Client: The target is a Klebsiella pneumoniae dehydrogenase related to the short-chain alcohol dehydrogenases. The site is mostly loops, mixing acidic groups, hydroxyls and exposed backbone with proline and tyrosine rings. How can an antibody Fv cover the nonpolar patches while giving the polar groups partners to replace water?

Target: MTGVDILVNNAGIYGPQDFYATDDATWDNYWQTNVMSGVRLSRGLLPAMVSKGWGRVVFISSESARNIPADMIHYGVTKTAQLSLARGLAKYVAGSGVTVNSVLPGPTISDALPKC

Starting Fv: VH: EVQLQESGPSLVKPSQTLSLTCSVTGDSDTNSTSSWIRKFPGNKLEYMGYIVDPTKTYYHPSLKSRISITRDTSKNQYYLQLNSVTTEDTATYYCARRTMEYWGQGTSVTVSS VL: DIVLTQSPATLSVTPGDSVSLSCRASQSVKKYLHWYQQKSHESPRLLIKYTTRSLSGIPSRFSGSGSGTDFTLSINSVETEDFGMYFCQQLNKLPWTFGGGTKLEIK

Predicted structure:
């Protein structure tokens, strides 16, 4: 994917399930879908953005990253991981003209697009 | 202690919209699964749907064209709208939290002319 | 949709009897089966979640067992407060479905 200037990581799955009923396969599926999708796209697209000296990467997380629902802990963990991923990548590309940010949509948080 | 209370009309005319409110107190977990369930005459229970994470929903396929579940986190309330009701929608309606761990008392709704 | 068949439809017992209520699924629901009690003029009450896990405050005479398609709620030494309706519910696949119920009544 050449020529991409803006990456919005918004893929994800969700669904209620009790902590004691959530098997390892479900934890892995949530990790692969919600976290690794952003890792793979950022790994693939960030080098070209840095080379150009301009780019915007946004991770769409959730209020659930901070207000974790007790019946969707597996989901909430992945949303918190997205915050950490965005922060780490922001540091990694700092000064290149590329920025990496997170947005936490929720009833108390604006759905506004990230400010660049 | 978590408490749920349904409110709304007890009588609705066919073809109208049924609107119910679930008010929740004592639960700081405002993001947990918020559900609607109904019990028909004859003791048949139907899971109608849920809302999670602020606006993600699931609806029973048989209701998908007529149902809407929404919420207002600032009031700790969530809502059921069921459009175009018929006498077959006569039931006791329950709200529930955390995959039906907490239930409201139920509200009886009759659809009749 | 996954159909849950509960049997018997009515179970007449004397207080002190031990009973088993059956719930059979039309396809595997793994362990994702809940049991509810509903007494007259009350809301359903979750007794057992995920086949075997009792909620806090549920008397120890209630226990759940089974897996896959065949599930049992056991009540050891039925008490007068236990009479009412019992429902199973599967949570393996949406739509989440309930059984038709078993009425536990005094003989």
């Amino acid at each position: 994917m050449t020529g991409v200037d803006i990456l919005v990581n918004n893929a994800g799955i969700y669904g209620p399930q009790d902590f004691y009923a959530t098997d390892d396969a479900t934890w892995d599926n949530y990790w692969q879908t919600n976290v690794m999708s952003g890792v793979r796209l950022s790994r693939g697209l960030l080098p070209a953005m840095v080379s150009k000296g301009w780019g915007r990467v946004v991770f769409i997380s959730s209020e659930s990253a901070r207000n974790i629902p007790a019946d969707m802990i597996h989901y909430g963990v992945t949303k918190t991981a997205q915050l950490s991923l965005a922060r780490g990548l922001a540091k990694y590309v700092a000064g290149s003209g590329v920025t990496v940010n997170s947005v936490l949509p929720g009833p108390t948080i604006s759905d506004a697009l990230p400010k660049c | 202690e978590v408490q749920l209370q349904e409110s709304g009309p007890s009588l609705v005319k066919p073809s109208q919209t049924l609107s119910l409110t679930c008010s929740v107190t004592g639960d700081s977990d405002t993001n947990s699964t918020s559900s609607w369930i109904r019990k028909f005459p004859g003791n048949k229970l139907e899971y109608m749907g849920y809302i999670v994470d602020p606006t993600k929903t699931y609806y029973h396929p048989s209701l998908k064209s007529r149902i809407s579940i929404t919420r207002d986190t600032s009031k700790n309330q969530y809502y059921l709208q069921l459009n175009s009701v018929t006498t077959e929608d006569t039931a006791t309606y329950y709200c529930a939290r955390r995959t039906m761990e907490y239930w409201g008392q139920g509200t009886s709704v009759t659809v009749s002319s | 949709d996954i159909v849950l068949t509960q049997s018997p439809a009515t179970l007449s017992v004397t207080p002190g009897d031990s009973v088993s209520l059956s719930c059979r699924a039309s396809q595997s629901v793994k362990k994702y089966l809940h049991w509810y009690q509903q007494k007259s003029h009350e809301s359903p009450r979750l007794l057992i979640k995920y086949t075997t896990r009792s909620l806090s405050g549920i008397p120890s005479r209630f226990s759940g067992s089974g897996s896959g398609t065949d599930f049992t709620l056991s009540i050891n030494s039925v008490e007068t407060e236990d009479f009412g309706m019992y429902f199973c519910q599967q949570l393996n696949k949406l739509p989440w479905t309930f059984g038709g119920g078993t009425k536990l009544e005094i003989k």

Consultant: Every structure and binding outcome here comes from a model, not a measurement. Numbering is sequential along each chain. I mark antibody residues as heavy-chain or light-chain; unmarked residues are the target's. Each variant is built on and compared with the reference, the best design so far.

Client: Would dropping heavy-chain D53I+K56M from the panel mean missing a better binder?

Consultant: No, predicted binding declines sharply. In the reference, heavy-chain Asp53 in CDR-H2 hydrogen-bonds to Ser62, Ser64 and Tyr75, while heavy-chain Lys56 rests against Tyr14. The variant has no reliable pose, but isoleucine cannot partner those hydroxyls, a plausible cost.

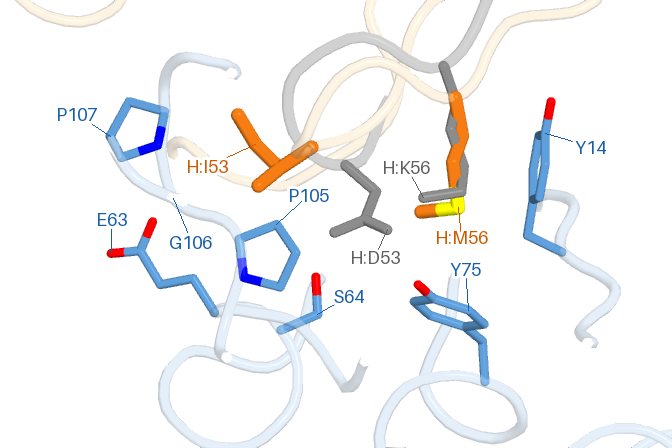
Heavy-chain D53I+K56M near Tyr14, Ser64 and Tyr75, with old side chains gray, new ones orange and target residues blue. Here and below, any dashes link polar atoms that lie close in one sampled model; some don't hold up in repeat predictions, and the text doesn't count them.

Client: Does heavy-chain D29N+D53L lose affinity?

Consultant: Yes, predicted affinity falls steeply, and the placement is uncertain. Leucine removes the same carboxylate, though altering heavy-chain Asp29, which bonds to the Ala70 backbone from CDR-H1, may contribute.

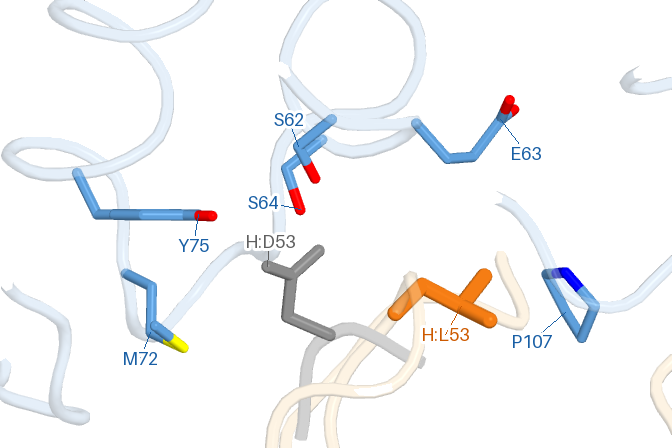
Heavy-chain D53L beside Ser62, Ser64 and Tyr75.

Client: Choose one label for heavy-chain R98L + light-chain Y32N: beneficial, detrimental or neutral.

Consultant: Neutral, as modelled. The CDR-H3 leucine settles against Asp71, which arginine only grazes, while the CDR-L1 asparagine gives up tyrosine's packing and backbone hydrogen bond at Ala21. These changes may offset each other, or both may matter little.

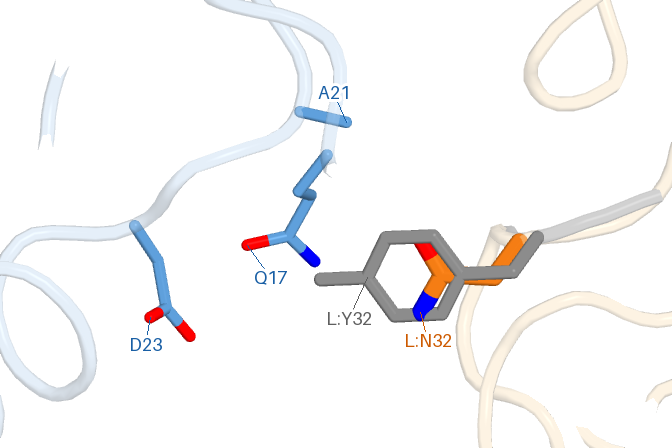
Light-chain Y32N near Gln17, Ala21 and Asp23.

Client: Would I miss a better binder by dropping heavy-chain S32R + light-chain Y50R?

Consultant: No, computed binding declines. Heavy-chain Ser32 sits at the edge of Pro69 and Asp71; light-chain Tyr50 in CDR-L2 lies against Asp18 and Ala21 and bonds to the Asp18 backbone. Nearby acids apparently do not guarantee that arginine fits, but without a trustworthy pose the cause stays open.

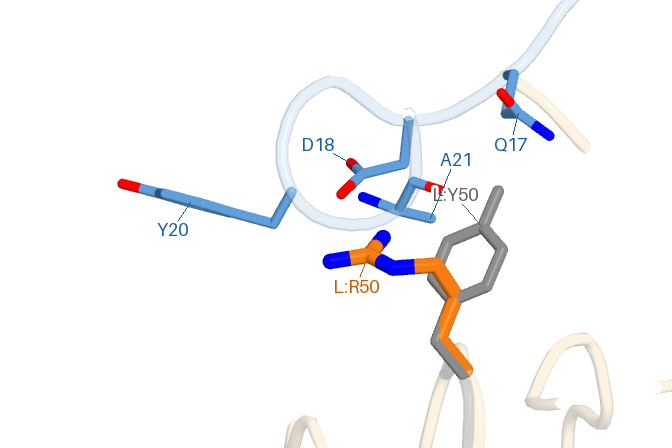
Light-chain Y50R laid onto the reference pose, near Asp18, Tyr20 and Ala21.

Client: Does heavy-chain Y50W + light-chain Y50R lose affinity?

Consultant: Yes, a loss is predicted, again without a dependable pose. Heavy-chain Tyr50 covers Tyr14 and Pro16, where tryptophan may be too bulky. The light-chain arginine is a recurring suspect, though not isolated.

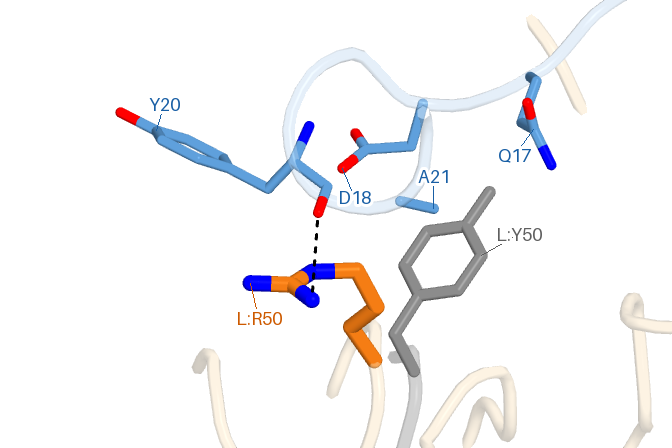
Light-chain Y50R beside Gln17, Asp18, Tyr20 and Ala21.

Client: Which label fits heavy-chain S32I+Y50L + light-chain W96I?

Consultant: Strongly detrimental, by prediction. Heavy-chain Tyr50 and light-chain Trp96 both meet Pro16, and aromatic faces generally suit proline rings. Losing both could hurt, as could crowding at heavy-chain position 32; the new contacts are unresolved.

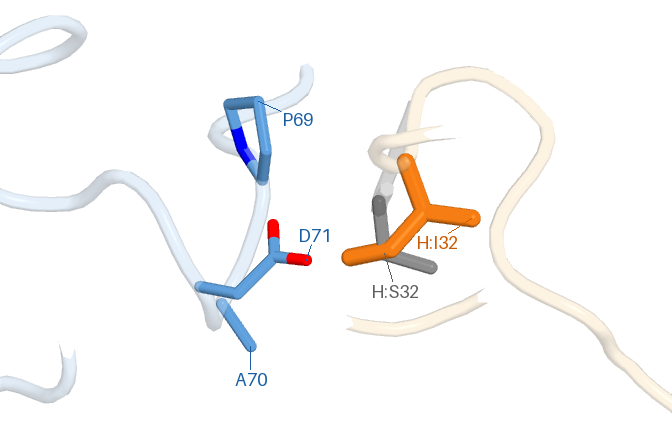
Heavy-chain S32I near Pro69, Ala70 and Asp71.

Client: Suppose I drop heavy-chain T57D+T99S. Am I missing a better binder?

Consultant: No, expected binding is about the same. Heavy-chain Asp57 bonds to Tyr14 through its own backbone, but heavy-chain Val52 trades Tyr14 for Pro69. In CDR-H3, serine only brushes Pro16 and Asp71, as threonine does.

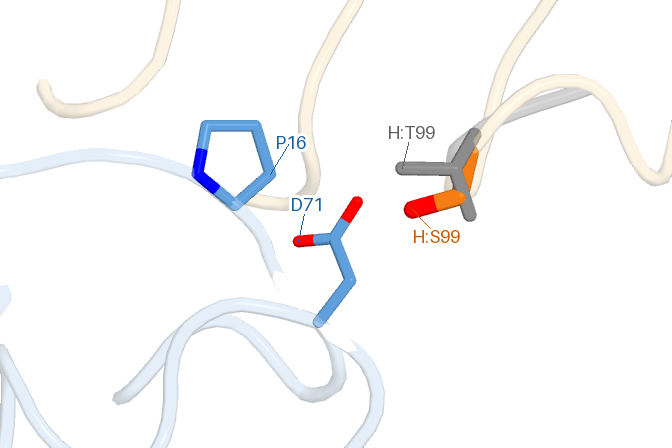
Heavy-chain T99S beside Pro16 and Asp71.

Client: Does heavy-chain P54M+T99L lose affinity?

Consultant: No, it gains predicted affinity and becomes the reference. Heavy-chain Leu99 lies against Pro16, Gln17 and Asp71, apparently filling space that threonine leaves open. Heavy-chain Met54 gives up most of proline's contact with Gly106 and Pro107. That points toward the leucine, although the pair cannot be separated.

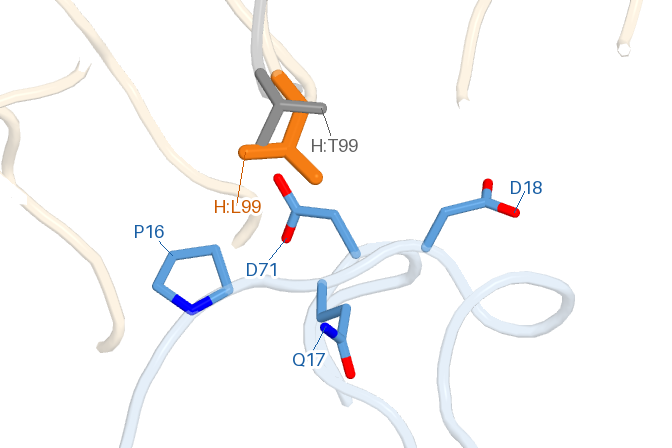
Heavy-chain T99L among Pro16, Gln17, Asp18 and Asp71.

Client: Is heavy-chain D53N+L99A beneficial, detrimental or neutral?

Consultant: Severely detrimental in the model, with no settled pose. Alanine lacks leucine's reach. Asparagine keeps aspartate's shape but loses its charge and swaps an acceptor for a donor, which may suit the hydroxyl cluster poorly.

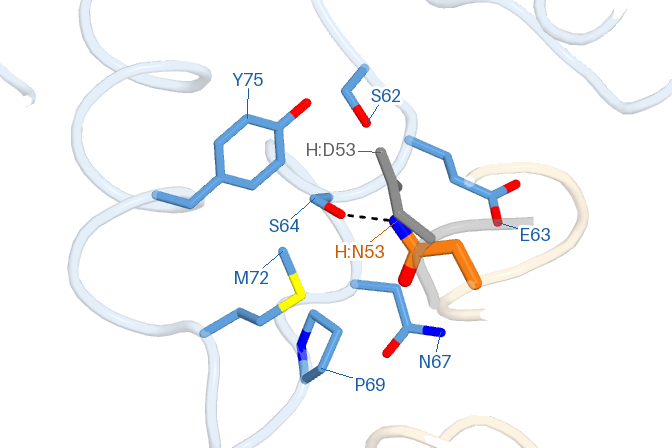
Heavy-chain D53N near Ser62, Ser64 and Tyr75.

Client: Would leaving out heavy-chain T30L+S32G cost me a better binder?

Consultant: No, predicted binding hardly moves. Leucine loses threonine's hydrogen bond to Asn67, and glycine stays marginal to Pro69 and Asp71. New packing elsewhere, including heavy-chain Asp29 against Pro69, may compensate.

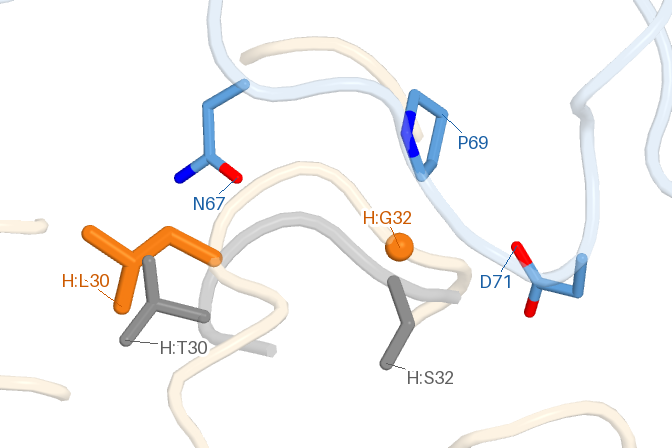
Heavy-chain T30L+S32G beside Asn67, Pro69 and Asp71.

Client: Does affinity fall with heavy-chain D53T + light-chain Y50K?

Consultant: Yes, the computed loss is large. Threonine touches Met72 but makes none of aspartate's bonds to Ser62, Ser64 and Tyr75, so polarity alone seems insufficient. The lysine keeps contact with Ala21 but loses tyrosine's hold on Asp18.

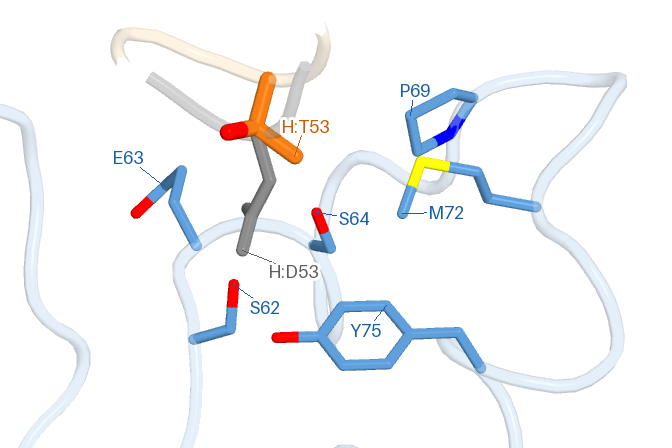
Heavy-chain D53T near Ser62, Ser64, Met72 and Tyr75.

Client: What label does light-chain Y32K+Y50H get?

Consultant: Beneficial, as predicted, and both substitutions carry forward. Light-chain His50 bonds to the backbone of Tyr20 instead of Asp18 and nestles against Tyr20 and Ala21, while light-chain Lys49 adds packing on Asp18. Light-chain Lys32 loses tyrosine's bond to Ala21. The smaller polar ring may fit this stretch better, but neither substitution appears alone.

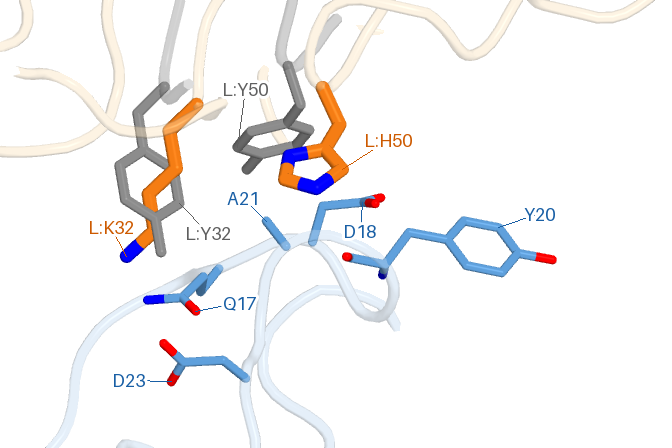
Light-chain Y32K+Y50H near Gln17, Asp18, Tyr20 and Ala21.

Client: If I drop heavy-chain T33S+R98K+E101K, do I miss a better binder?

Consultant: Yes, keep it; predicted binding improves, making it the reference. Heavy-chain Ser33 preserves threonine's contacts with Pro16 and Asp71, heavy-chain Lys98 draws back from Asp71, and CDR-H1 gains bonds to Asn67 and Ala70 while losing one to Ser64. Heavy-chain Glu101 sits near the similarly charged Asp18, whereas its replacement makes no lasting contact. Relieved repulsion is therefore one plausible contribution.

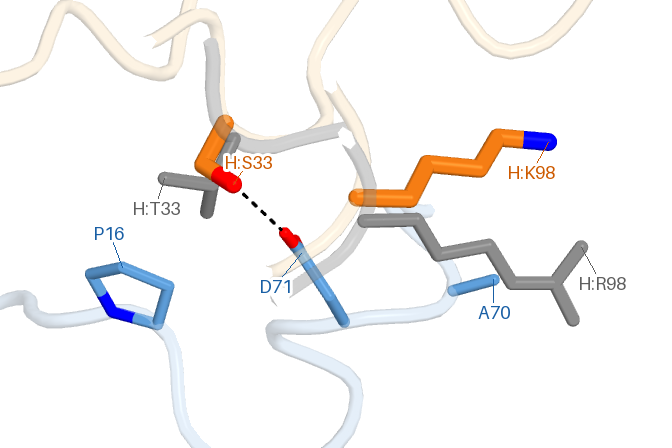
Heavy-chain T33S+R98K beside Pro16, Ala70 and Asp71.

Client: Does heavy-chain M54L+L99F + light-chain K49L lose affinity?

Consultant: Yes, modelled affinity drops greatly. Heavy-chain Phe99 keeps leucine's contacts, and heavy-chain Leu54 meets Gly106 and Pro107. The clearest loss is the salt bridge to Asp18 from light-chain Lys49, a framework residue. That is my leading suspect, though some CDR-H1 contacts also disappear.

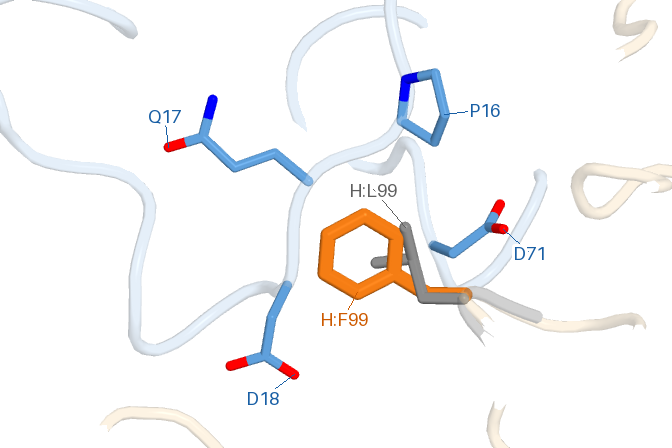
Heavy-chain L99F among Pro16, Gln17, Asp18 and Asp71.

Client: How would you label heavy-chain V52Y+D53I+K56L?

Consultant: Highly detrimental in the prediction, with no credible placement. Heavy-chain Val52 fits among Tyr14, Pro16 and Met72, where tyrosine may crowd, and heavy-chain Lys56 lies along Tyr14 and Tyr75. The hydroxyl cluster also loses its carboxylate again.

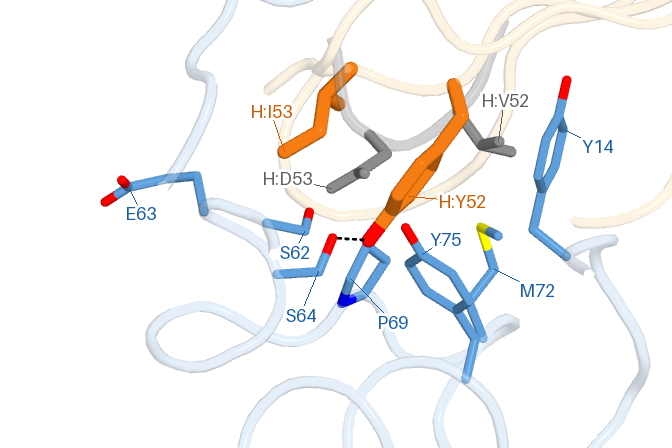
Heavy-chain V52Y+D53I near Tyr14, Ser62, Ser64, Met72 and Tyr75.

Client: Would omitting heavy-chain D29I+T30Q+S32P mean missing a better binder?

Consultant: No, expected binding declines sharply, and the pose shifts. These positions lose their hydrogen bonds to Asn67, Ala70 and Asp71. The new proline meets Pro69, but lacks a hydroxyl or backbone NH to donate and may distort the loop.

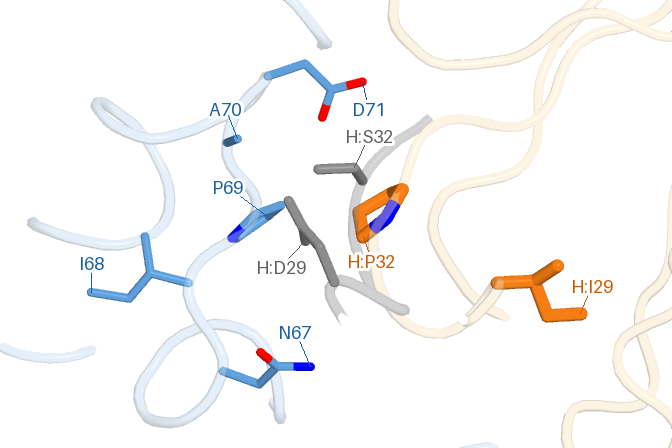
Heavy-chain D29I+S32P beside Asn67, Pro69, Ala70 and Asp71.

Client: Which design comes out best overall?

Consultant: The one carrying heavy-chain T33S+P54M+R98K+T99L+E101K and light-chain Y32K+Y50H. Its predicted binding is far better than the start's, and its interface is confidently modelled.

Final Fv: VH: EVQLQESGPSLVKPSQTLSLTCSVTGDSDTNSSSSWIRKFPGNKLEYMGYIVDMTKTYYHPSLKSRISITRDTSKNQYYLQLNSVTTEDTATYYCARKLMKYWGQGTSVTVSS VL: DIVLTQSPATLSVTPGDSVSLSCRASQSVKKKLHWYQQKSHESPRLLIKHTTRSLSGIPSRFSGSGSGTDFTLSINSVETEDFGMYFCQQLNKLPWTFGGGTKLEIK

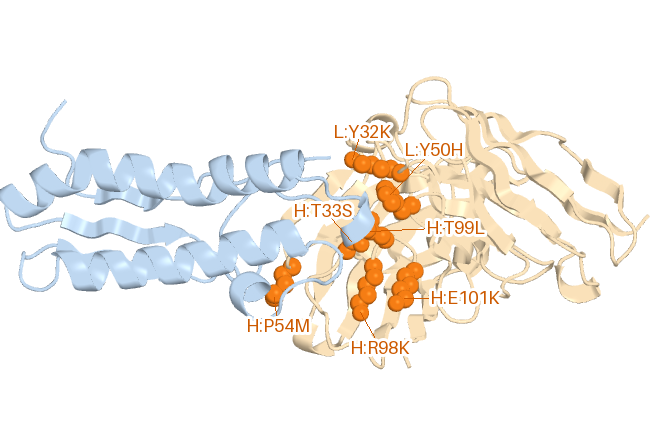
The final complex, with the target pale blue, the binder pale orange and side chains that differ from the start as orange spheres.

Client: So what does this target want from a binder?

Consultant: The predictions favor aspartate at heavy-chain position 53, facing Ser62, Ser64 and Tyr75. Every variant replacing it fares far worse, although each also changes something else. They also favor leucine at heavy-chain position 99 against Pro16, Gln17 and Asp71, and small polar CDR-H1 residues along Asn67 to Asp71, with some tolerance at heavy-chain positions 30 and 32. Around Asp18 to Ala21, the preferred combination is light-chain Lys49, a compact polar ring at light-chain position 50, and no acid at heavy-chain position 101.

With the same caution about combined substitutions, the predictions argue against arginine or lysine at light-chain position 50, bulky residues or proline at heavy-chain position 32, and stripping the aromatic rings from around Pro16. Added hydrophobic contact seems most useful where it fills a gap and leaves the polar partners in place.